User: The target is a putative beta-lactamase-inhibitor-like PepSY-like domain-containing protein from Psychroflexus.

Target sequence: MKKITLLLCAILVTLSSCSDDDDNTNQVLLTESEIPTAITTYVNTYFADNTIDRAVKDMDNNTIEYDIYLSGNFTLEFNADYEIIDIDGVTALPDSVIPPAILMYVNENYPQQFIKGWELEMDYQQVELNNNIEIEFTMTGEFIRVD

Starting nanobody, numbered sequentially along the chain: QVQLVESGGGLVQAGGSLRLSCAASGRIFRRRAMGWFRQAPGKEREIVGAISKSGGSTYYADSVRGRVTISRDYAQNTVYLQMNSLKPEDTAVYYCAARRGLLNLVEGFLDPNTYWGQGTQVTVSS

Predicted starting complex, target first:
């Protein structure tokens, strides 16, 4: 009499709107061989203990960007030139992906926090801490402001 | 500080209209797709609709299709849910959410990196 509760998961998956949701022609799921080599090199270098769970080529907004979903709940975004522009996590980002001056500033001024997000903008970069505070830095890693 | 704040809920007569707003603060708006969800008392949270990062692609759940419109305003960092022809069964707390992309729509919003608002109550009287 305990076999009935396991059927709900199968029904939910088959009845989901996933097929309709996957008709978005501006976003394409990439196979492993379709992932640009520069991107896989970045992952193997800085996230060596993580695997790529999925890779999406996003052509929304008439530009090409790549969203890479890693094990451990990290998400990477690369621009059309395969340069890293955004890193999101729920746990600390590897120190190696954070410019040293930024890492030093955060460790000195927020010793109880960790960096869970990093983003590159046109003329500044920004980190997000686990308490959702955002801090802006120059392109050379000098502190600008807390948002 | 990164957060999403819904507003515009309230009490409305059946057949009426209501526009919900979700204001995003921090860096999350421009790089993310946005979704609207709702949860009625005693029920599971369900998707209402979603809009892509650029606004070029939208999705609407069958239960609301033809009665709602999602739009986004990049100058105000705000996403809207316009609801028309409201019915008592539309009574729920409405939440906005921000995620990357729209592939695997409902499952993708369950990603731990998804940002959620705290919700706004909509009550539709008969």
């Amino acid at each position: 009499m305990k076999k009935i509760t396991l059927l709900l998961c199968a029904i939910l998956v088959t009845l989901s709107s996933c097929s309709d949701d996957d008709d978005n022609t501006n976003q394409v799921l990439l196979t492993e061989s379709e992932i640009p080599t520069a991107i896989t090199t970045y992952v193997n270098t800085y996230f060596a203990d993580n695997t790529i769970d999925r890779a999406v080529k996003d052509m929304d907004n008439n530009t090409i960007e790549y969203d890479i979903y890693l094990s451990g709940n990290f998400t990477l975004e690369f621009n059309a030139d395969y340069e890293i522009i955004d890193i999101d996590g729920v746990t600390a980002l590897p120190d190696s992906v954070i410019p040293p001056a930024i890492l030093m500033y955060v460790n000195e001024n927020y010793p109880q926090q960790f960096i869970k997000g990093w983003e590159l903008e046109m003329d500044y970069q920004q980190v997000e801490l686990n308490n959702n505070i955002e801090i802006e830095f120059t392109m050379t890693g000098e502190f600008i402001r807390v948002d | 500080q990164v957060q999403l704040v819904e507003s515009g809920g309230g009490l409305v007569q059946a057949g009426g209209s209501l526009r919900l707003s979700c204001a995003a603060s921090g860096r999350i708006f421009r790089r993310r797709a946005m979704g609207w969800f709702r949860q009625a008392p005693g029920k599971e949270r369900e998707i209402v609709g979603a809009i892509s990062k650029s606004g070029g692609s939208t999705y609407y759940a069958d239960s609301v299709r033809g009665r709602v419109t999602i739009s986004r305003d990049y100058a105000q960092n705000t996403v809207y849910l316009q609801m028309n022809s409201l019915k008592p069964e539309d009574t729920a707390v409405y939440y906005c959410a921000a995620r990357r992309g729209l592939l695997n729509l409902v499952e993708g919003f369950l990603d731990p990196n998804t940002y959620w608002g705290q919700g706004t109550q909509v009550t539709v009287s008969s």

All structures and outcomes here come from computed predictions, not measurements.

What do R99N, G101N and F109Y in CDR3 do?

Model: Together they are expected to help, and this variant becomes the reference. Before, Gly101 only grazes target Gln27, and the other two residues have no stable partner. Now Asn101 rests against target Val56 and hydrogen-bonds to Asp67 and Tyr69, Tyr109 lies against target Arg54 and Tyr69, and Asn99 brushes that same tyrosine. Engaging these strands probably helps, but the pose also shifts, and no single mutation can take the credit.

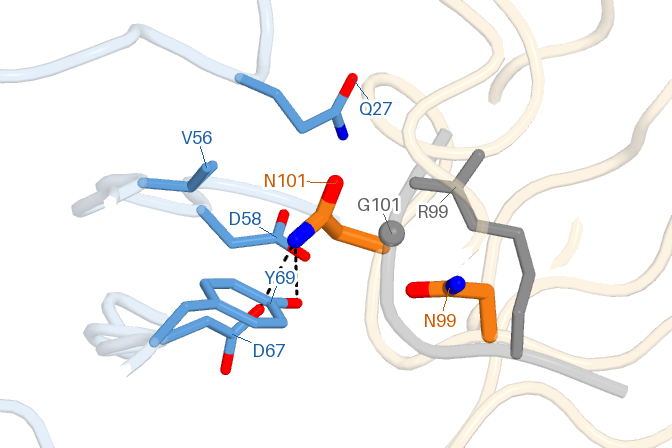
G101N and R99N near target Val56, Asp67 and Tyr69, with old side chains gray, new ones orange and target residues blue. Dashes in these pictures mark polar contacts in a single prediction; the description keeps to bonds found in a majority of the models.

User: What about S57K in CDR2?

Model: Predicted binding is stronger, so Lys57 joins the reference. Serine's hydrogen bond to target Asn26 gives way to packing against Asp22, while binder Arg31 gains a salt bridge to target Glu119. A long, positive side chain plausibly suits the acidic stretch around Asp22, though it forms no salt bridge there.

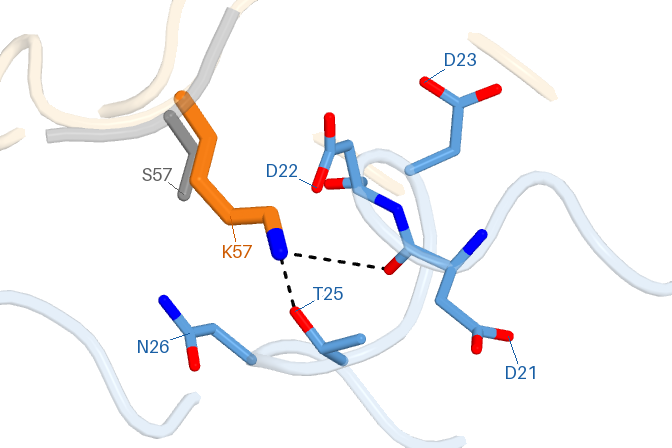
S57K beside target Asp22 and Asn26.

User: And R32K in CDR1, with S52D and K53S in CDR2?

Model: This variant is a far poorer predicted binder. In the reference, Arg32 pairs with target Asp88, Lys53 pairs with target Glu65 and Glu77, and Ser52 skims target Asp60. The variant cannot be placed reliably, but removing a positive charge and adding a negative one probably clashes with this acidic surface.

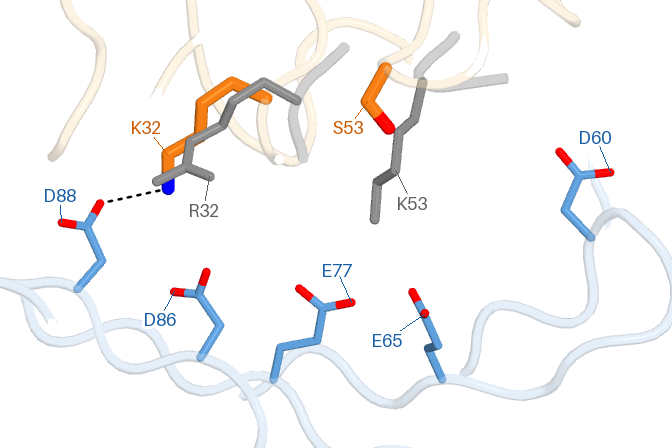
R32K and K53S with target Glu65, Glu77 and Asp88.

User: How do K57R and Y109T fare?

Model: They are expected to hurt badly. Arg57 lies against target Asn26 and Gln27 instead of Asp22. Thr109 gives up the ring's packing against target Arg54 and Tyr69 and only grazes Leu12. The pose shifts, and binder Arg27 loses its salt bridges to target Glu128 and Glu134. Threonine may be too short to replace tyrosine, though either mutation could contribute.

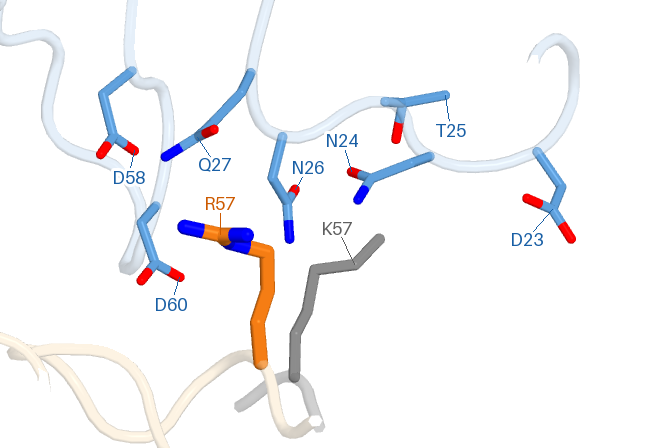
K57R near target Asn26 and Gln27.

User: What happens with R27I in CDR1, Y59L in CDR2 and Y115W in CDR3?

Model: The variant is much less likely to bind, by the model, and has no dependable pose. In the reference, Tyr59 has no lasting contact and Tyr115 only a marginal one, whereas Arg27 forms salt bridges with target Asp88, Glu119, Glu128 and Glu134. Isoleucine cannot pair with those carboxylates, making R27I the likeliest cause.

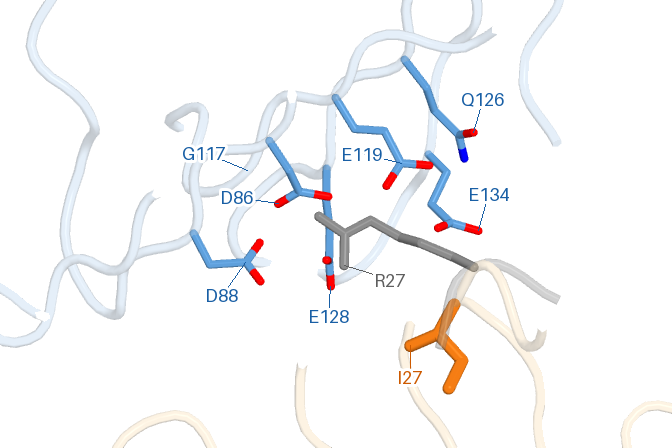
R27I laid onto the reference pose, near target Asp88, Glu119, Glu128 and Glu134.

User: What does L103F in CDR3 do alone?

Model: Predicted binding is far weaker. Leu103 nestles against target Gln27, Leu29 and Val56, and with phenylalanine no credible complex emerges. Both side chains are hydrophobic, so the patch seems to select for shape, perhaps lacking room for a rigid ring.

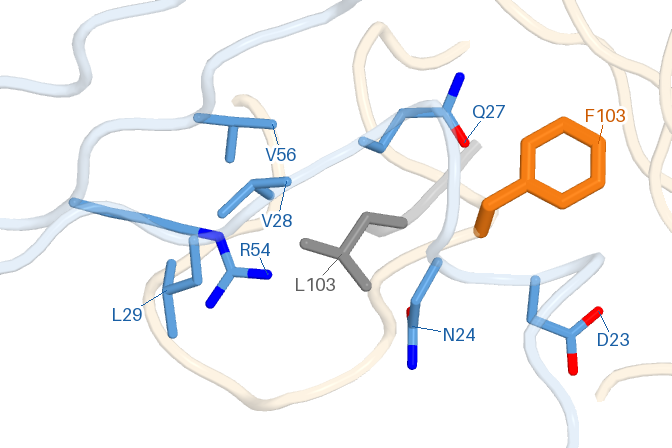
L103F overlaid on the reference pose, with target Gln27, Leu29 and Val56.

User: How about K57S, N104G and Y109F?

Model: This is expected to be a much weaker binder. Ser57 hydrogen-bonds to the backbone of target Asp22, replacing lysine's packing. In CDR3, Asn104's hydrogen bonds and Tyr109's packing, both to target Arg54 and Tyr69, disappear as the pose shifts. The amide and hydroxyl may help seat the loop, but the variant also undoes the favorable S57K.

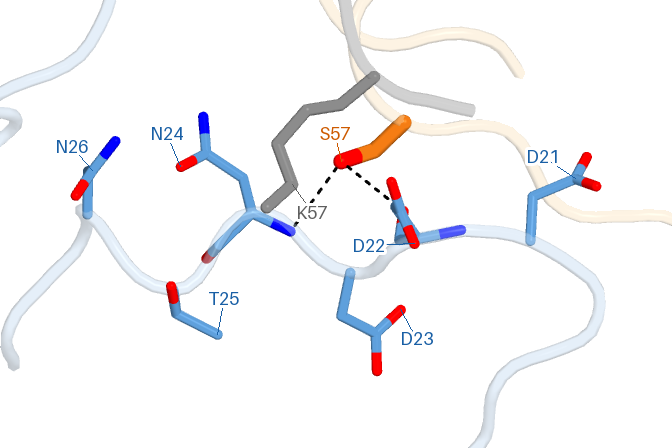
K57S beside target Asp22.

User: And R31Y and R32P in CDR1, with L102I in CDR3?

Model: They are expected to hurt greatly, leaving no trustworthy pose. In the reference, Arg31 pairs with target Glu77, Asp86 and Glu119, Arg32 pairs with target Asp88, and Leu102 just reaches target Gln27. Losing both charges is a plausible cause, and proline may also distort the loop.

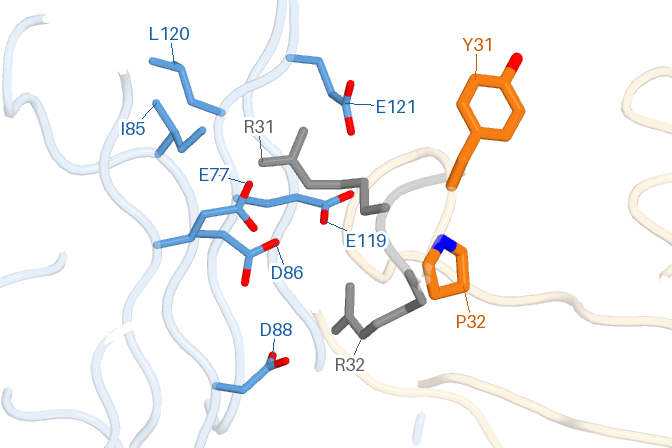
R31Y and R32P laid onto the reference pose, near target Glu77, Asp86, Asp88 and Glu119.

User: What do R100Q, Y109R and P112S in CDR3 give?

Model: A far poorer predicted binder, whose placement is uncertain. Arg100 normally forms salt bridges with target Glu77, Asp86 and Asp88, which neutral glutamine cannot do. The other mutations remove the tyrosine lying against target Arg54 and Tyr69 and the proline against target Asn73, so the damage may be shared.

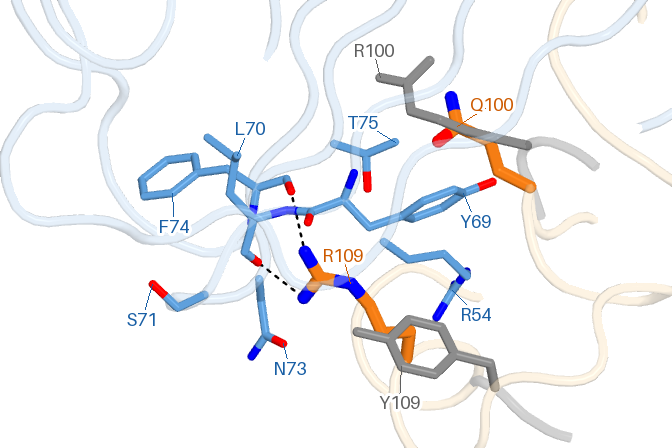
R100Q and Y109R with target Arg54, Tyr69 and Thr75.

User: What about S54Y in CDR2 with N113L in CDR3?

Model: The variant is more likely to bind, by the model, and becomes the reference. Tyr54 loses serine's side-chain hydrogen bond to target Asp60 but keeps the backbone one and adds another to Asn61. It also packs against target Asp60, Thr63 and Glu65, and hydrogen-bonds to Glu65. Leu113 gives up asparagine's bond to the backbone of target Asn73, keeps the packing against Thr75, Asp88 and Gly89, and reaches Val90. Broader packing at either site could explain the gain.

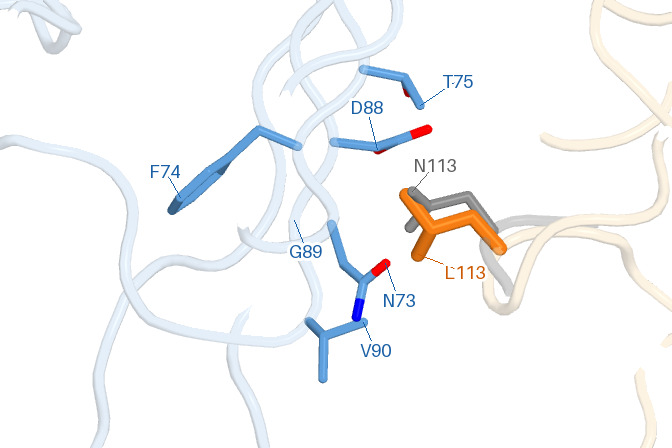
N113L among target Thr75, Asp88, Gly89 and Val90.

User: How do K53Y, L102I and L113A compare?

Model: Predicted binding is much weaker, with no reliable arrangement to inspect. Tyrosine cannot replace Lys53's salt bridges to target Glu65 and Glu77, and alanine offers less surface than Leu113. Isoleucine may also disturb Leu102's packing against target Gln27. These effects cannot be separated.

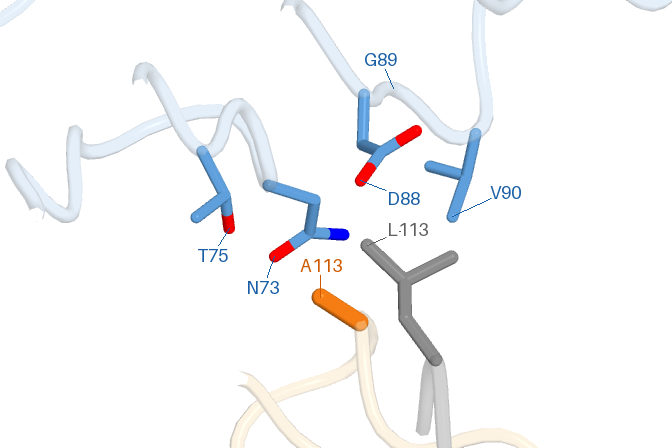
L113A near target Thr75, Gly89 and Val90.

User: And R27W, G56Q and L103T, one in each CDR?

Model: They are expected to hurt severely. Trp27 spreads over target Gly117, Trp118, Glu119, Glu128 and Glu134, but arginine's salt bridges are gone. Gln56 bonds to target Asn61, where glycine's backbone bonds to Asp60. Thr103 hydrogen-bonds to target Gln27 but lacks leucine's packing. The new contacts apparently cannot make up for lost charge pairing and hydrophobic fit.

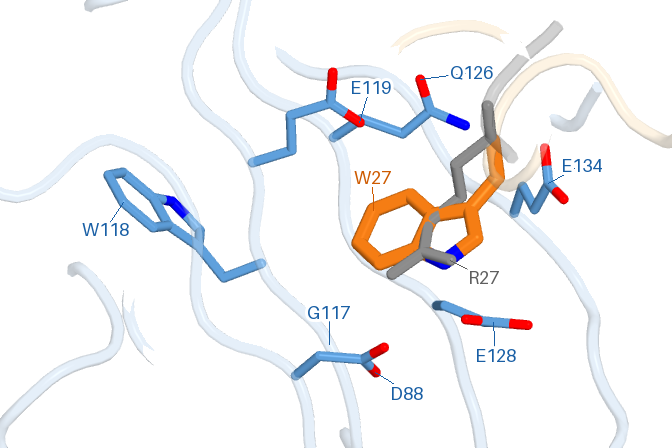
R27W with target Trp118, Glu119, Glu128 and Glu134.

User: What does Y109K do alone?

Model: It is expected to give a weaker binder. Tyrosine's packing against target Arg54 and Tyr69 is replaced by a positive charge close to Arg54, and binder Leu103 loses touch with target Leu29. Repulsion and the missing ring probably both matter: even an acidic target has spots unsuited to lysine.

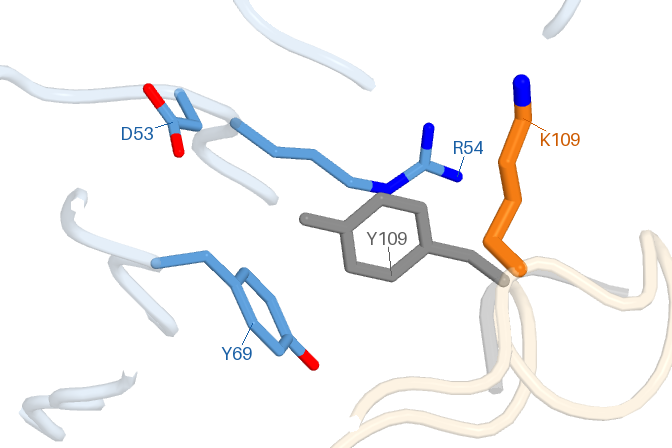
Y109K beside target Arg54 and Tyr69.

User: What about R32L with S52R?

Model: By the model, this variant is far less likely to bind, and its pose is unresolved. It removes Arg32's salt bridge to target Asp88 and Ser52's hydrogen bond to target Asp60. Arginine might complement Asp60 in charge, but it may be too bulky there or fail to offset the loss in CDR1.

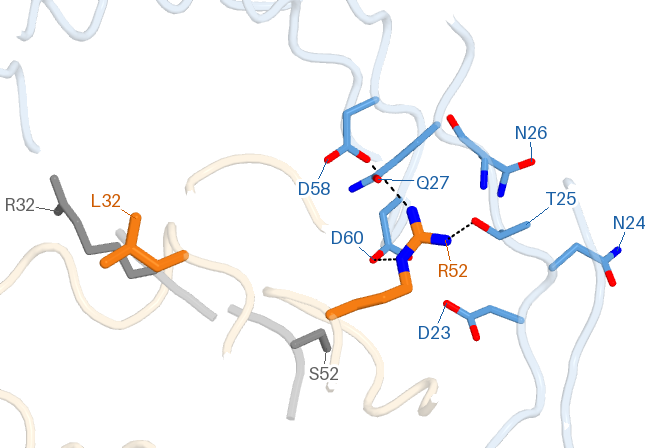
S52R and R32L, with target Asp58 and Asp60 among the residues drawn.

User: And R30T in CDR1, with Y54R and L103W?

Model: Predicted binding is far weaker, and no convincing complex forms. Threonine cannot keep Arg30's salt bridges to target Glu119 and Glu121, and Y54R removes the ring lying against target Thr63 and Glu65. Tryptophan is larger still than the phenylalanine disfavored at binder position 103, so crowding is plausible too.

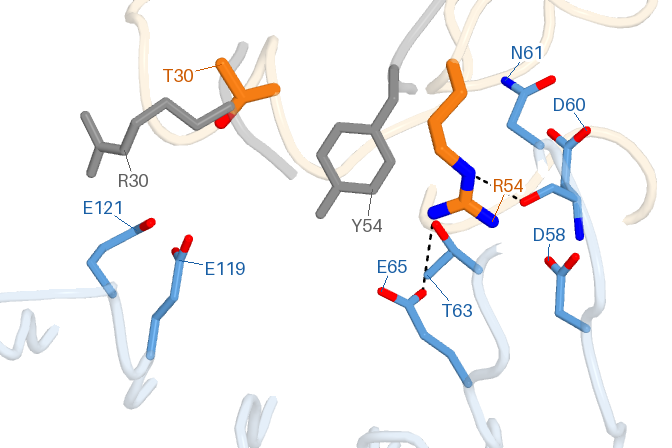
Y54R and R30T with target Asp60, Glu65, Glu119 and Glu121.

User: Which design comes out best, and what does this target want?

Model: The best carries S54Y, S57K, R99N, G101N, F109Y and N113L. It is a far better predicted binder than the start, with a confidently modelled interface.

Its sequence is: QVQLVESGGGLVQAGGSLRLSCAASGRIFRRRAMGWFRQAPGKEREIVGAISKYGGKTYYADSVRGRVTISRDYAQNTVYLQMNSLKPEDTAVYYCAANRNLLNLVEGYLDPLTYWGQGTQVTVSS

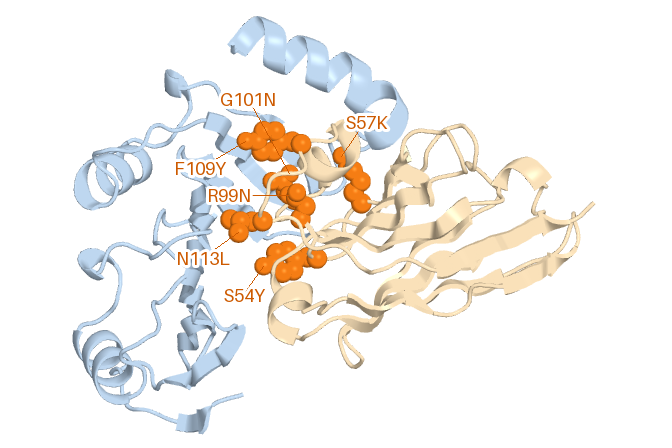
The final complex, with the target pale blue, the binder pale orange and side chains that differ from the start as orange spheres.

The predictions favor positive side chains facing the target's acidic residues: binder Arg27, Arg30, Arg31, Arg32, Lys53 and Arg100, although the evidence for these comes from contacts and combined mutations. Lysine at 57 is favored over serine on its own.

Around those charges, they favor fitted packing: binder Leu103 against target Leu29 and Val56, binder Tyr109 against target Arg54 and Tyr69, binder Tyr54 against target Thr63 and Glu65, and binder Leu113 reaching target Val90. Binder asparagines at 99, 101 and 104 supply hydrogen bonds around target Asp67 and Tyr69.

They argue against stripping the binder's salt bridges, putting a bulky aromatic at position 103, or replacing Tyr109 with a positive charge beside target Arg54.